The starting design was a 115-residue nanobody directed at a DUF503 domain-containing protein from a Marinimicrobia bacterium.

Target sequence: MAVGILHLELRLLSPRSLKEKRSILKPLKNYLQKTHGVSVAEVEHQDSWQLTGLEIALVSNDRSFLQTALSQLSRSLENKFPVMLSREQVELR

Starting nanobody: EVQLVESGGGLVQAGESLRLSCAASGSISNIKAMGWYRQPPGKQREGVAAINSDGGTIYAESVKGRFAISKANAKNTVYLQMNSLRPEDTAVYYCKVLGSEGAYWGQGTQVTVSS

This is the structural model for those sequences.
């Protein structure tokens, strides 16, 4: 049994305000939760409209599944939302 | 169907410049953003630069001040001017266009910077 944590830093392409940032982040977080079954929270850069730091968690008894599933989330986000990956790290516990 | 074709890659020496072009064939609904990504040898693909429909730009910190993204008056073409190239800029460069249906990616163009 393991917990996978994906640490993401994303640059947001469109927002010119925190209100516009929220309009991108709300659907993005919802997509992660509903489509991929993960827990997600913004943990850094809450006061920046150009950046967001997310932590994403998933639990499984299959460590290979965790590595694969979490490693693919950043590409899934870049393919659906106007974001650019700045940093990515997968941690298994 | 939609295809993205990159051009302008090649072999250059450190300190030289290259200009990449990407043209989209076919129709892409409601283009939200266009950009460039790169995959260095043995590394994951990383974002380089992006431009939104309003002309707003973002850059990776490693290329800021050296690279410039732009788009042509024709809506489906994006450019990357790469100045002061360094060996660490060596990578396959991919064009990306984000529309309402999702992202389209090009096949990539090789950029090699020798010291």
């Amino acid at each position: 049994m393991a917990v996978g944590i994906l640490h993401l830093e994303l640059r947001l392409l469109s927002p010119r305000s925190l209100k516009e940032k929220r309009s991108i982040l709300k659907p993005l977080k919802n997509y992660l939760q509903k489509t991929h079954g993960v827990s997600v929270a913004e943990v850094e850069h809450q006061d920046s409209w150009q950046l967001t730091g997310l932590e994403i968690a998933l639990v499984s008894n299959d460590r290979s599944f965790l590595q694969t599933a979490l490693s693919q989330l950043s590409r899934s986000l870049e393919n659906k939302f106007p974001v650019m990956l700045s940093r990515e790290q997968v941690e298994l516990r | 169907e939609v295809q993205l074709v990159e051009s302008g890659g090649g072999l250059v020496q450190a300190g030289e410049s290259l200009r990449l072009s990407c043209a989209a064939s076919g129709s892409i609904s409601n283009i939200k953003a266009m950009g460039w990504y790169r995959q260095p040898p043995g590394k994951q693909r990383e974002g380089v630069a992006a431009i939104n429909s309003d002309g707003g730009t973002i850059y990776a910190e490693s290329v800021k001040g050296r690279f410039a993204i732009s788009k042509a008056n024709a809506k489906n073409t994006v450019y990357l001017q790469m100045n002061s190239l360094r060996p660490e800029d060596t990578a396959v460069y991919y064009c990306k266009v984000l529309g309402s249906e999702g992202a389209y990616w090009g096949q990539g163009t090789q950029v090699t910077v020798s010291s």

Residues are numbered sequentially along each chain, without an antibody numbering scheme. Every structure here was computed, as was every verdict on whether a change helped, hurt or preserved binding; nothing was measured.

The nanobody sat across two neighbouring patches. Its A33 in CDR1 and A50, N52 and I58 in CDR2 gathered around the target's loop residue L13, with I58 also reaching the strand residues R11 and M84. At a target helix and the adjoining loop, CDR3 placed K96 at the backbone of E78, L98 against K80, F81 and P82, and A103 against N79. The nanobody's framework residues Y37 and W105 hydrogen-bonded to E78 and N79, respectively.

## Round 1: K96N

It would seem from the modelling that K96N, in CDR3, left affinity far lower. Lysine had hydrogen-bonded to the backbone of the target's E78, whereas the variant could not be placed reliably on the target. Asparagine is shorter and uncharged, and probably could not supply that bond. The starting design remained the running best.

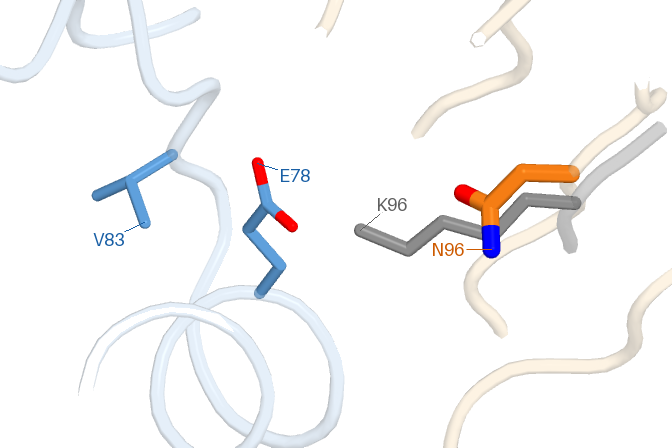
K96N beside target E78 and V83, with the old side chain in gray, the new one in orange and target residues in blue. Each close-up shows one of several predicted models, with close polar atoms joined by dashes; the text follows the consensus of the predictions, so the two can differ.

## Round 2: K32L

Versus the running best, K32L in CDR1 was predicted to bind better. Neither lysine nor leucine touched the target consistently, so the contacts did not explain the gain. The substitution was carried forward.

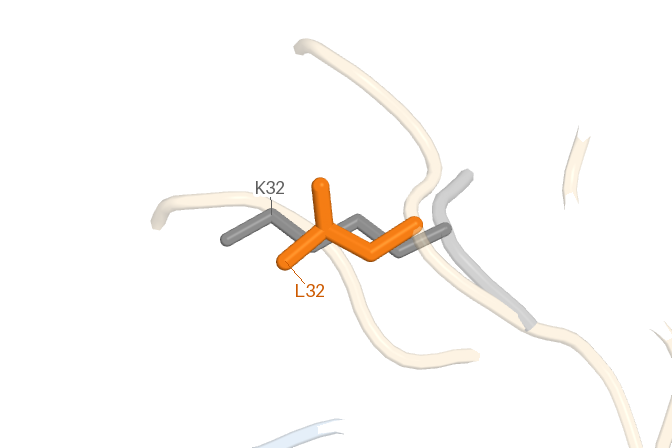
K32L, with no target residue near enough to be drawn.

## Round 3: A103V

On this prediction, A103V in CDR3 would make binding weaker. Valine still rested against the target's N79, but alanine's main-chain hydrogen bond to that residue disappeared, as did the contact between the nanobody's L98 and target K80. A branched side chain may have crowded the loop against the helix. Alanine stayed.

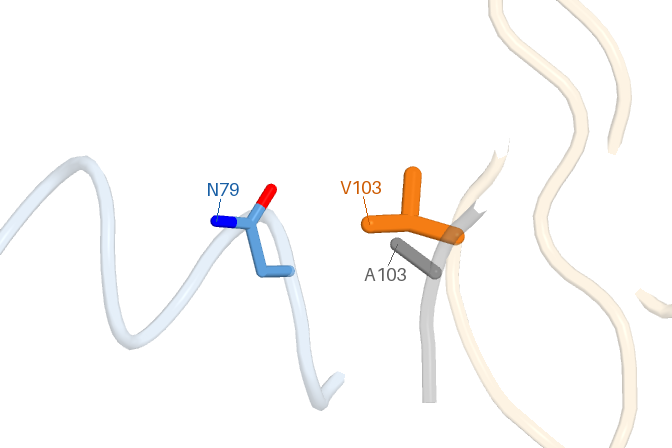
A103V next to target N79.

## Round 4: G56D and L98A

G56D in CDR2 with L98A in CDR3 seemed to leave predicted affinity far lower. Glycine had only grazed the target's L13, while leucine had covered K80, F81 and P82. The variant found no dependable pose. Losing that nonpolar cover may have mattered in this background, but the two effects could not be separated, and the pair was dropped.

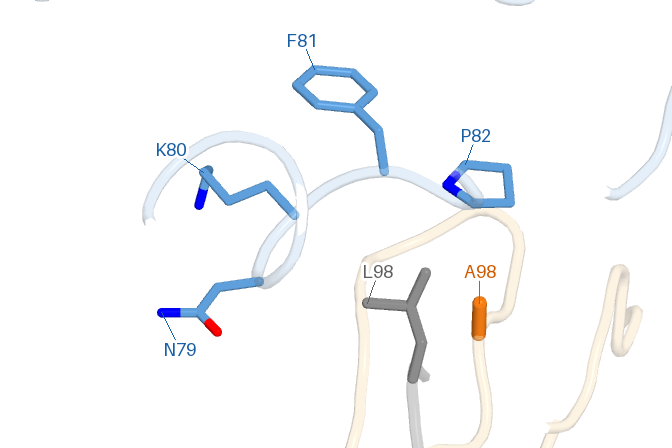
L98A beside target N79, K80, F81 and P82.

## Round 5: A103E

Against the running best, A103E was computed to bind far worse. Alanine had lain against the target's N79, bonded backbone to backbone, and with glutamate the complex became uncertain. Like the valine result, this suggested little room at position 103, and a negative charge near target E78 may have added to the cost. It was not kept.

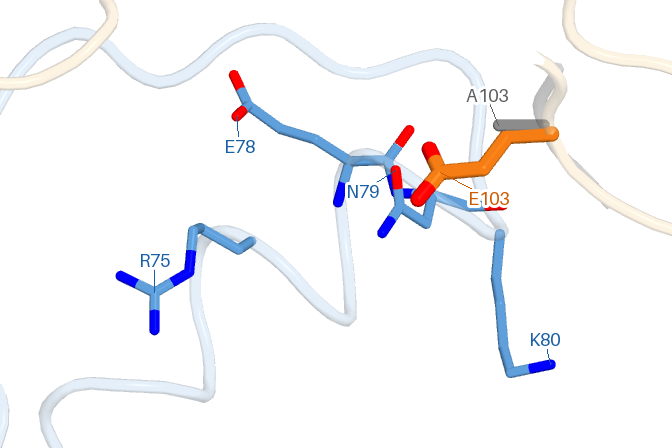
A103E laid onto the earlier pose, with target R75, E78, N79 and K80.

## Round 6: G56R and I58M

By this prediction, G56R and I58M together would weaken binding. In CDR2, arginine reached the backbone of the target's S14 and P15 and lay against R16, while methionine added L12 to isoleucine's contacts. However, two positive side chains were now close together, and the nanobody's A103 lost its backbone bond to N79. Repulsion from R16 plausibly outweighed the added contacts, though neither substitution was tested alone. Both were discarded.

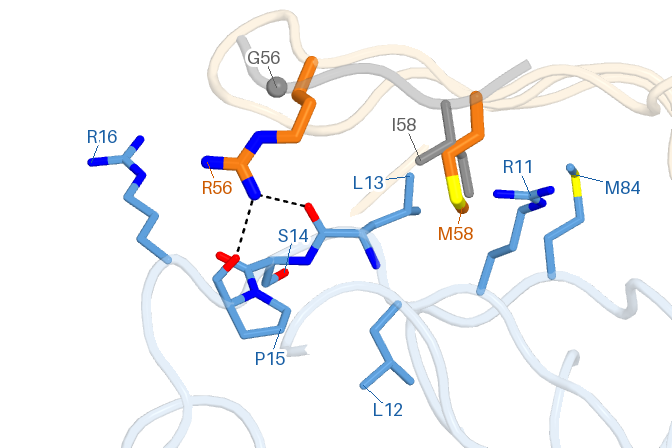
I58M and G56R among target R11, L13, S14, P15, R16 and M84.

## Round 7: A33M and N52G

It appeared from the calculation that A33M in CDR1 with N52G in CDR2 left affinity higher. Alanine had hardly reached the target's L13, whereas methionine lay against both L13 and P82, bridging the two patches. Glycine gave up asparagine's packing and its hydrogen bond to the L13 backbone. Elsewhere in the nanobody, I58 gained target L12, A50 left L13, and A103 lost its backbone bond to N79, which was evidently dispensable here.

A flexible hydrophobic side chain suits a leucine and proline surface, and glycine may have made room for it. The credit belonged to the pair, which entered the running best.

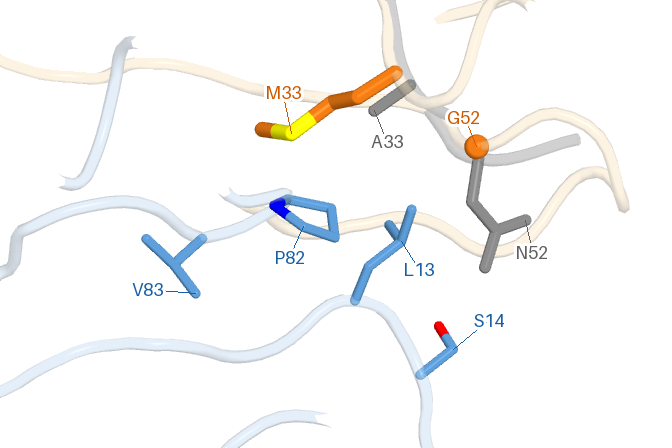
A33M and N52G facing target L13, S14, P82 and V83.

## Round 8: I51L, G56E and I58L

Compared with the running best, the CDR2 combination I51L, G56E and I58L was expected to bind worse. Position 51 only brushed the target's L13 with either residue. Glutamate gained a hydrogen bond to Q50, but leucine at 58 kept R11 and L13 while losing L12 and M84. That thinner packing may have cost more than the new bond returned. None of the three was retained.

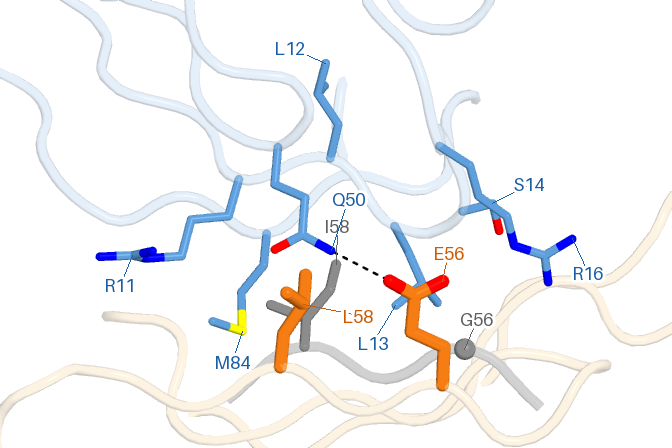
I58L and G56E near target R11, L12, L13, R16, Q50 and M84.

## Round 9: G56D, I58Y and L98A

On this prediction, G56D, I58Y and L98A would make binding far stronger. Where glycine had skimmed the surface, aspartate formed a salt bridge with the target's R16 and a hydrogen bond to Q50. Tyrosine let go of L12 but spread over R11, L13, M84 and S86, as a broad ring can on exposed strands. Alanine at 98 retained only P82.

The pose also shifted. The nanobody's L32 now met target S14 and P82, and its Y37 traded the hydrogen bond to E78 for one to the V83 backbone. Target R11 lost both a salt bridge with the nanobody's E61 and an unfavorable positive neighbour in K64.

G56D and L98A had fared very poorly in round 4. They were now accompanied by M33, G52 and Y58, showing how much a substitution can depend on its background. All three substitutions joined the running best.

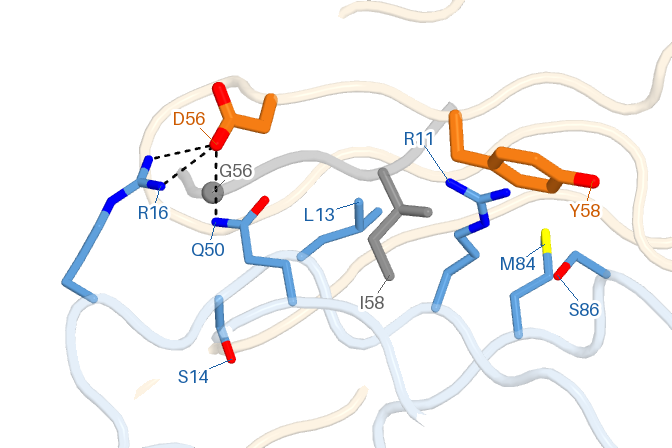
I58Y and G56D with target R11, L13, R16, Q50, M84 and S86.

## Round 10: K96L and A103V

K96L with A103V, both in CDR3, would seem to have left computed affinity far lower. In the shifted pose, lysine had bonded to the backbone of the target's E78, F81 and V83, and alanine had rested on K80. No convincing complex emerged for the variant. Leucine cannot donate side-chain hydrogen bonds, and valine had already been unfavorable alone, so both may have contributed. Neither was kept.

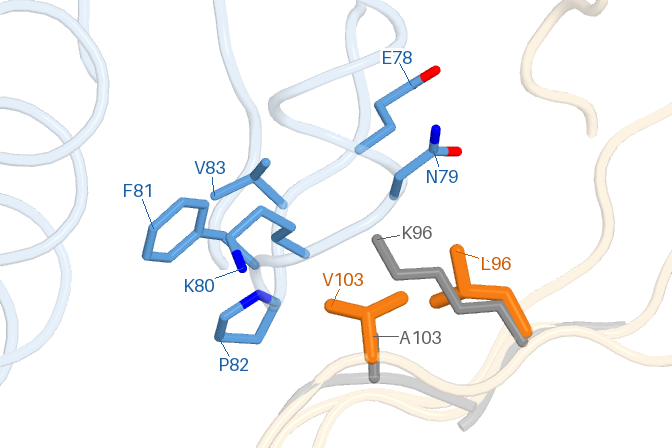
K96L and A103V laid onto the earlier pose, with target E78 through V83.

## Round 11: G102Y

Versus the running best, G102Y in CDR3 was modelled to bind about equally well. Like glycine, tyrosine only skirted the target's K80, so the ring apparently found little to cover. A salt bridge appeared between the nanobody's R45 and target E78 without a clear benefit. Glycine stayed.

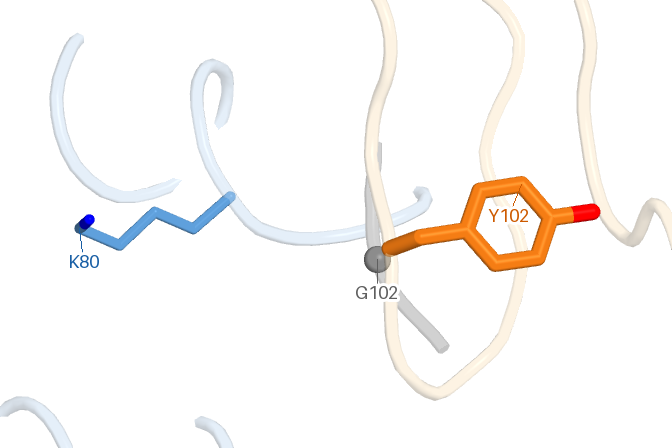
G102Y near target K80.

## Round 12: Y58N

According to the prediction, Y58N would make binding far weaker. Asparagine still touched the target's R11 and L13 but no longer reached M84 or S86. This single substitution showed that tyrosine mattered in its own right, probably because a small polar side chain could not cover the strand surface. Tyrosine was retained.

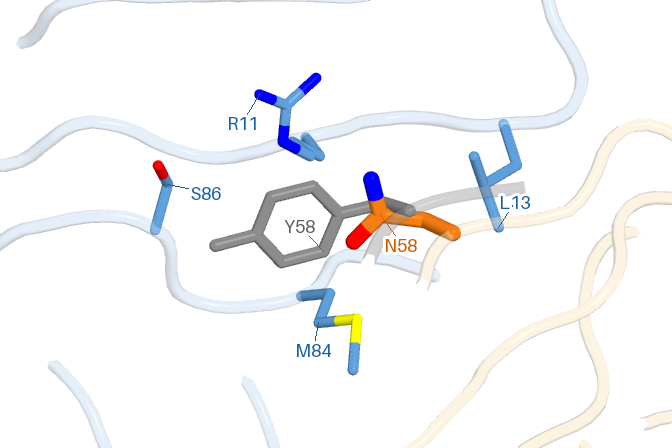
Y58N against target R11, L13, M84 and S86.

## Round 13: Y58T

It would seem that Y58T left predicted affinity lower. Threonine also lost the target's M84 and S86 while keeping R11 and L13, but it added a hydrogen bond to R11. That bond may have softened the loss relative to asparagine, without making up for the ring. The running best was unchanged.

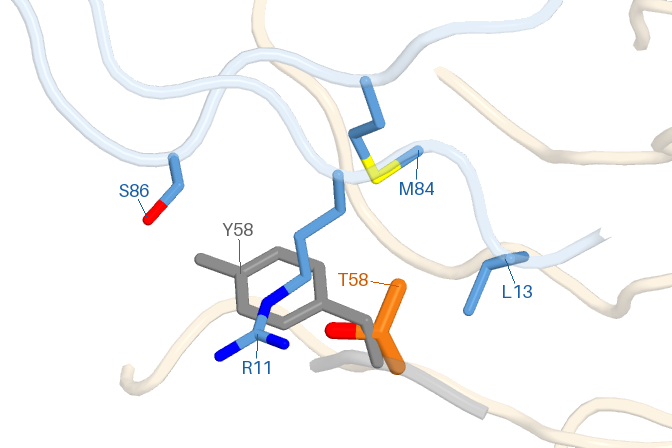
Y58T against target R11, L13, M84 and S86.

## Round 14: S53G

Relative to the running best, S53G in CDR2 was predicted to bind about as well. Serine had only a glancing contact with the target's S14, and glycine had no lasting one, so there was apparently little to lose. Serine remained.

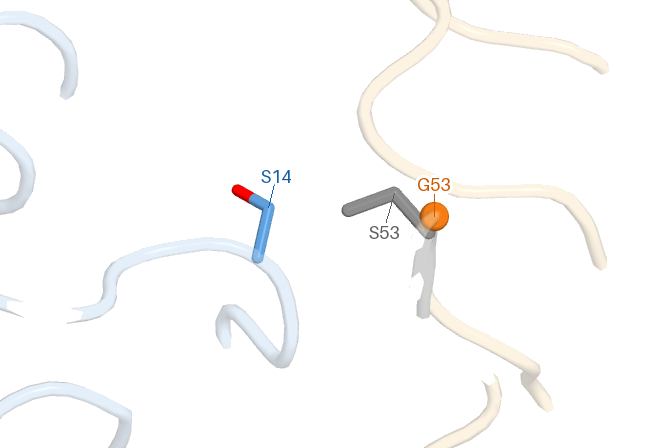
S53G near target S14.

## Round 15: A98D

On this prediction, A98D would make binding essentially no different. Aspartate rested on the target's P82 as alanine had. The nanobody's R45 gained a bond to the backbone of target R75, while its K96 lost the bond to V83 and its A103 lost contact with K80. These changes may have offset one another, and alanine was kept.

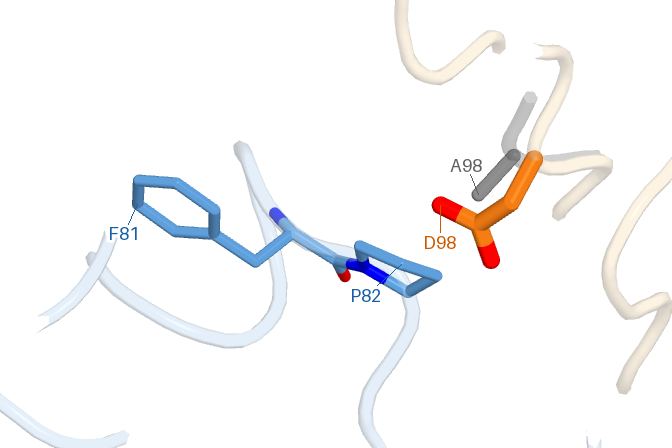
A98D beside target F81 and P82.

## Round 16: G52V and K96I

In the modelling, G52V in CDR2 with K96I in CDR3 appeared to leave affinity far lower. Glycine had lightly touched the target's L13, and lysine had bonded to the backbone of E78, F81 and V83. The variant had no trustworthy pose and was dropped. Valine may have crowded CDR2, but the result also matched the other replacements of K96, all of which removed its charged amino group.

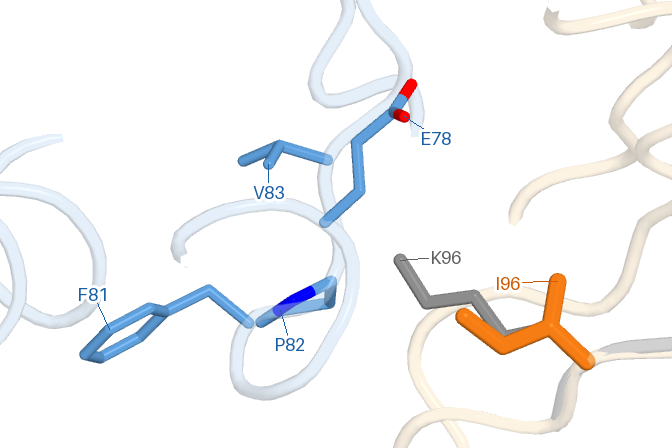
K96I laid onto the earlier pose, with target E78, F81, P82 and V83.

## Round 17: A98F

Versus the running best, A98F was expected to bind worse. Phenylalanine added the target's K80 and F81 to alanine's contact with P82, resembling the original leucine, while the nanobody's A103 lost K80. More contact did not help, perhaps because the shifted pose accommodated short side chains better here. Alanine stayed.

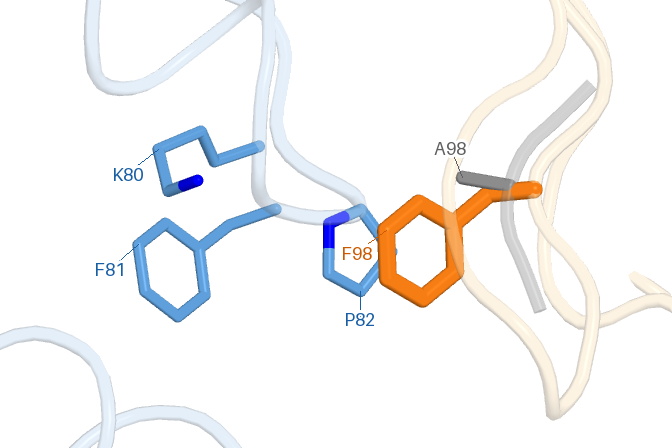
A98F against target K80, F81 and P82.

## Round 18: L32V and D54M

By this prediction, L32V in CDR1 and D54M in CDR2 would leave binding about the same. Valine kept the target's P82 but lost leucine's contacts with S14 and I24. Methionine lay against R16 without aspartate's salt bridge, and the nanobody's A103 lost K80. The contacts did not explain why these losses cost so little, although the nanobody's D56 was still available to pair with R16. The pair was not adopted.

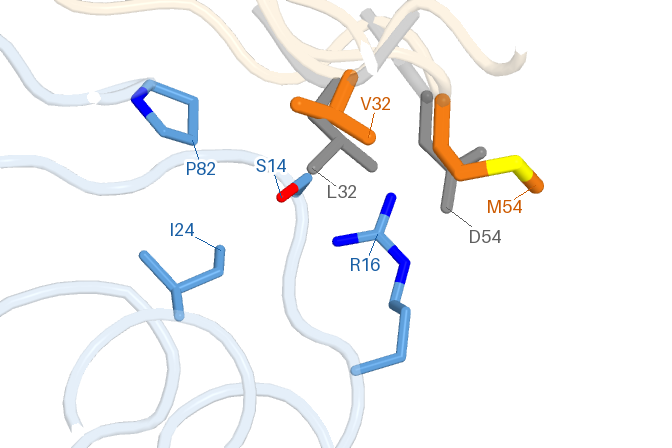
L32V and D54M with target S14, R16, I24 and P82.

## The resulting design

The overall best came from round 9 and carried K32L, A33M, N52G, G56D, I58Y and L98A. It was predicted to bind far better than the starting design, with a confidently modelled interface.

Final nanobody: EVQLVESGGGLVQAGESLRLSCAASGSISNILMMGWYRQPPGKQREGVAAIGSDGDTYYAESVKGRFAISKANAKNTVYLQMNSLRPEDTAVYYCKVAGSEGAYWGQGTQVTVSS

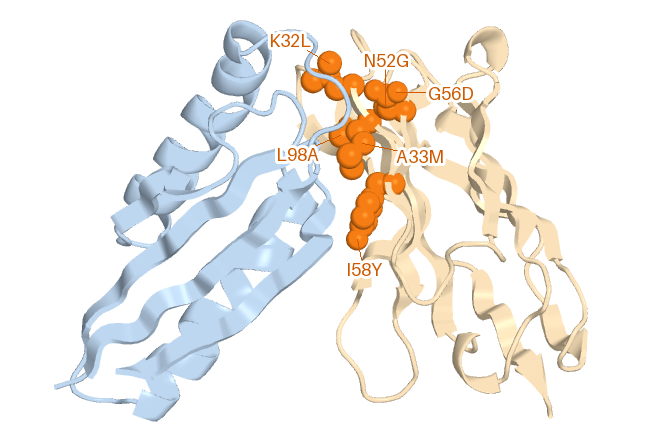
The whole final complex, with the target in pale blue, the nanobody in pale orange and side chains that differ from the start as orange spheres.

The predictions favored two nanobody positions most clearly: lysine at 96, bonding to the target backbone at E78, F81 and V83, and tyrosine at 58, covering R11, L13, M84 and S86. Around them, they favored hydrophobic residues at 32 and 33 facing the target's P82 and the L13 loop, with methionine at 33 accompanied by glycine at 52. Aspartate at 56 suited the target's R16 and Q50, although it helped only as part of a combination. The nanobody's framework completed the interface, with Y37, Q44, R45 and W105 hydrogen-bonding to target V83, R75 and N79.

Short side chains were favored at nanobody positions 98 and 103 in the final pose, while 53 and 102 tolerated the changes tried. The predictions argued against replacing K96, putting a small polar residue at 58, enlarging A103, placing an aromatic ring at 98 and, more tentatively, bringing a positive charge close to the target's R16.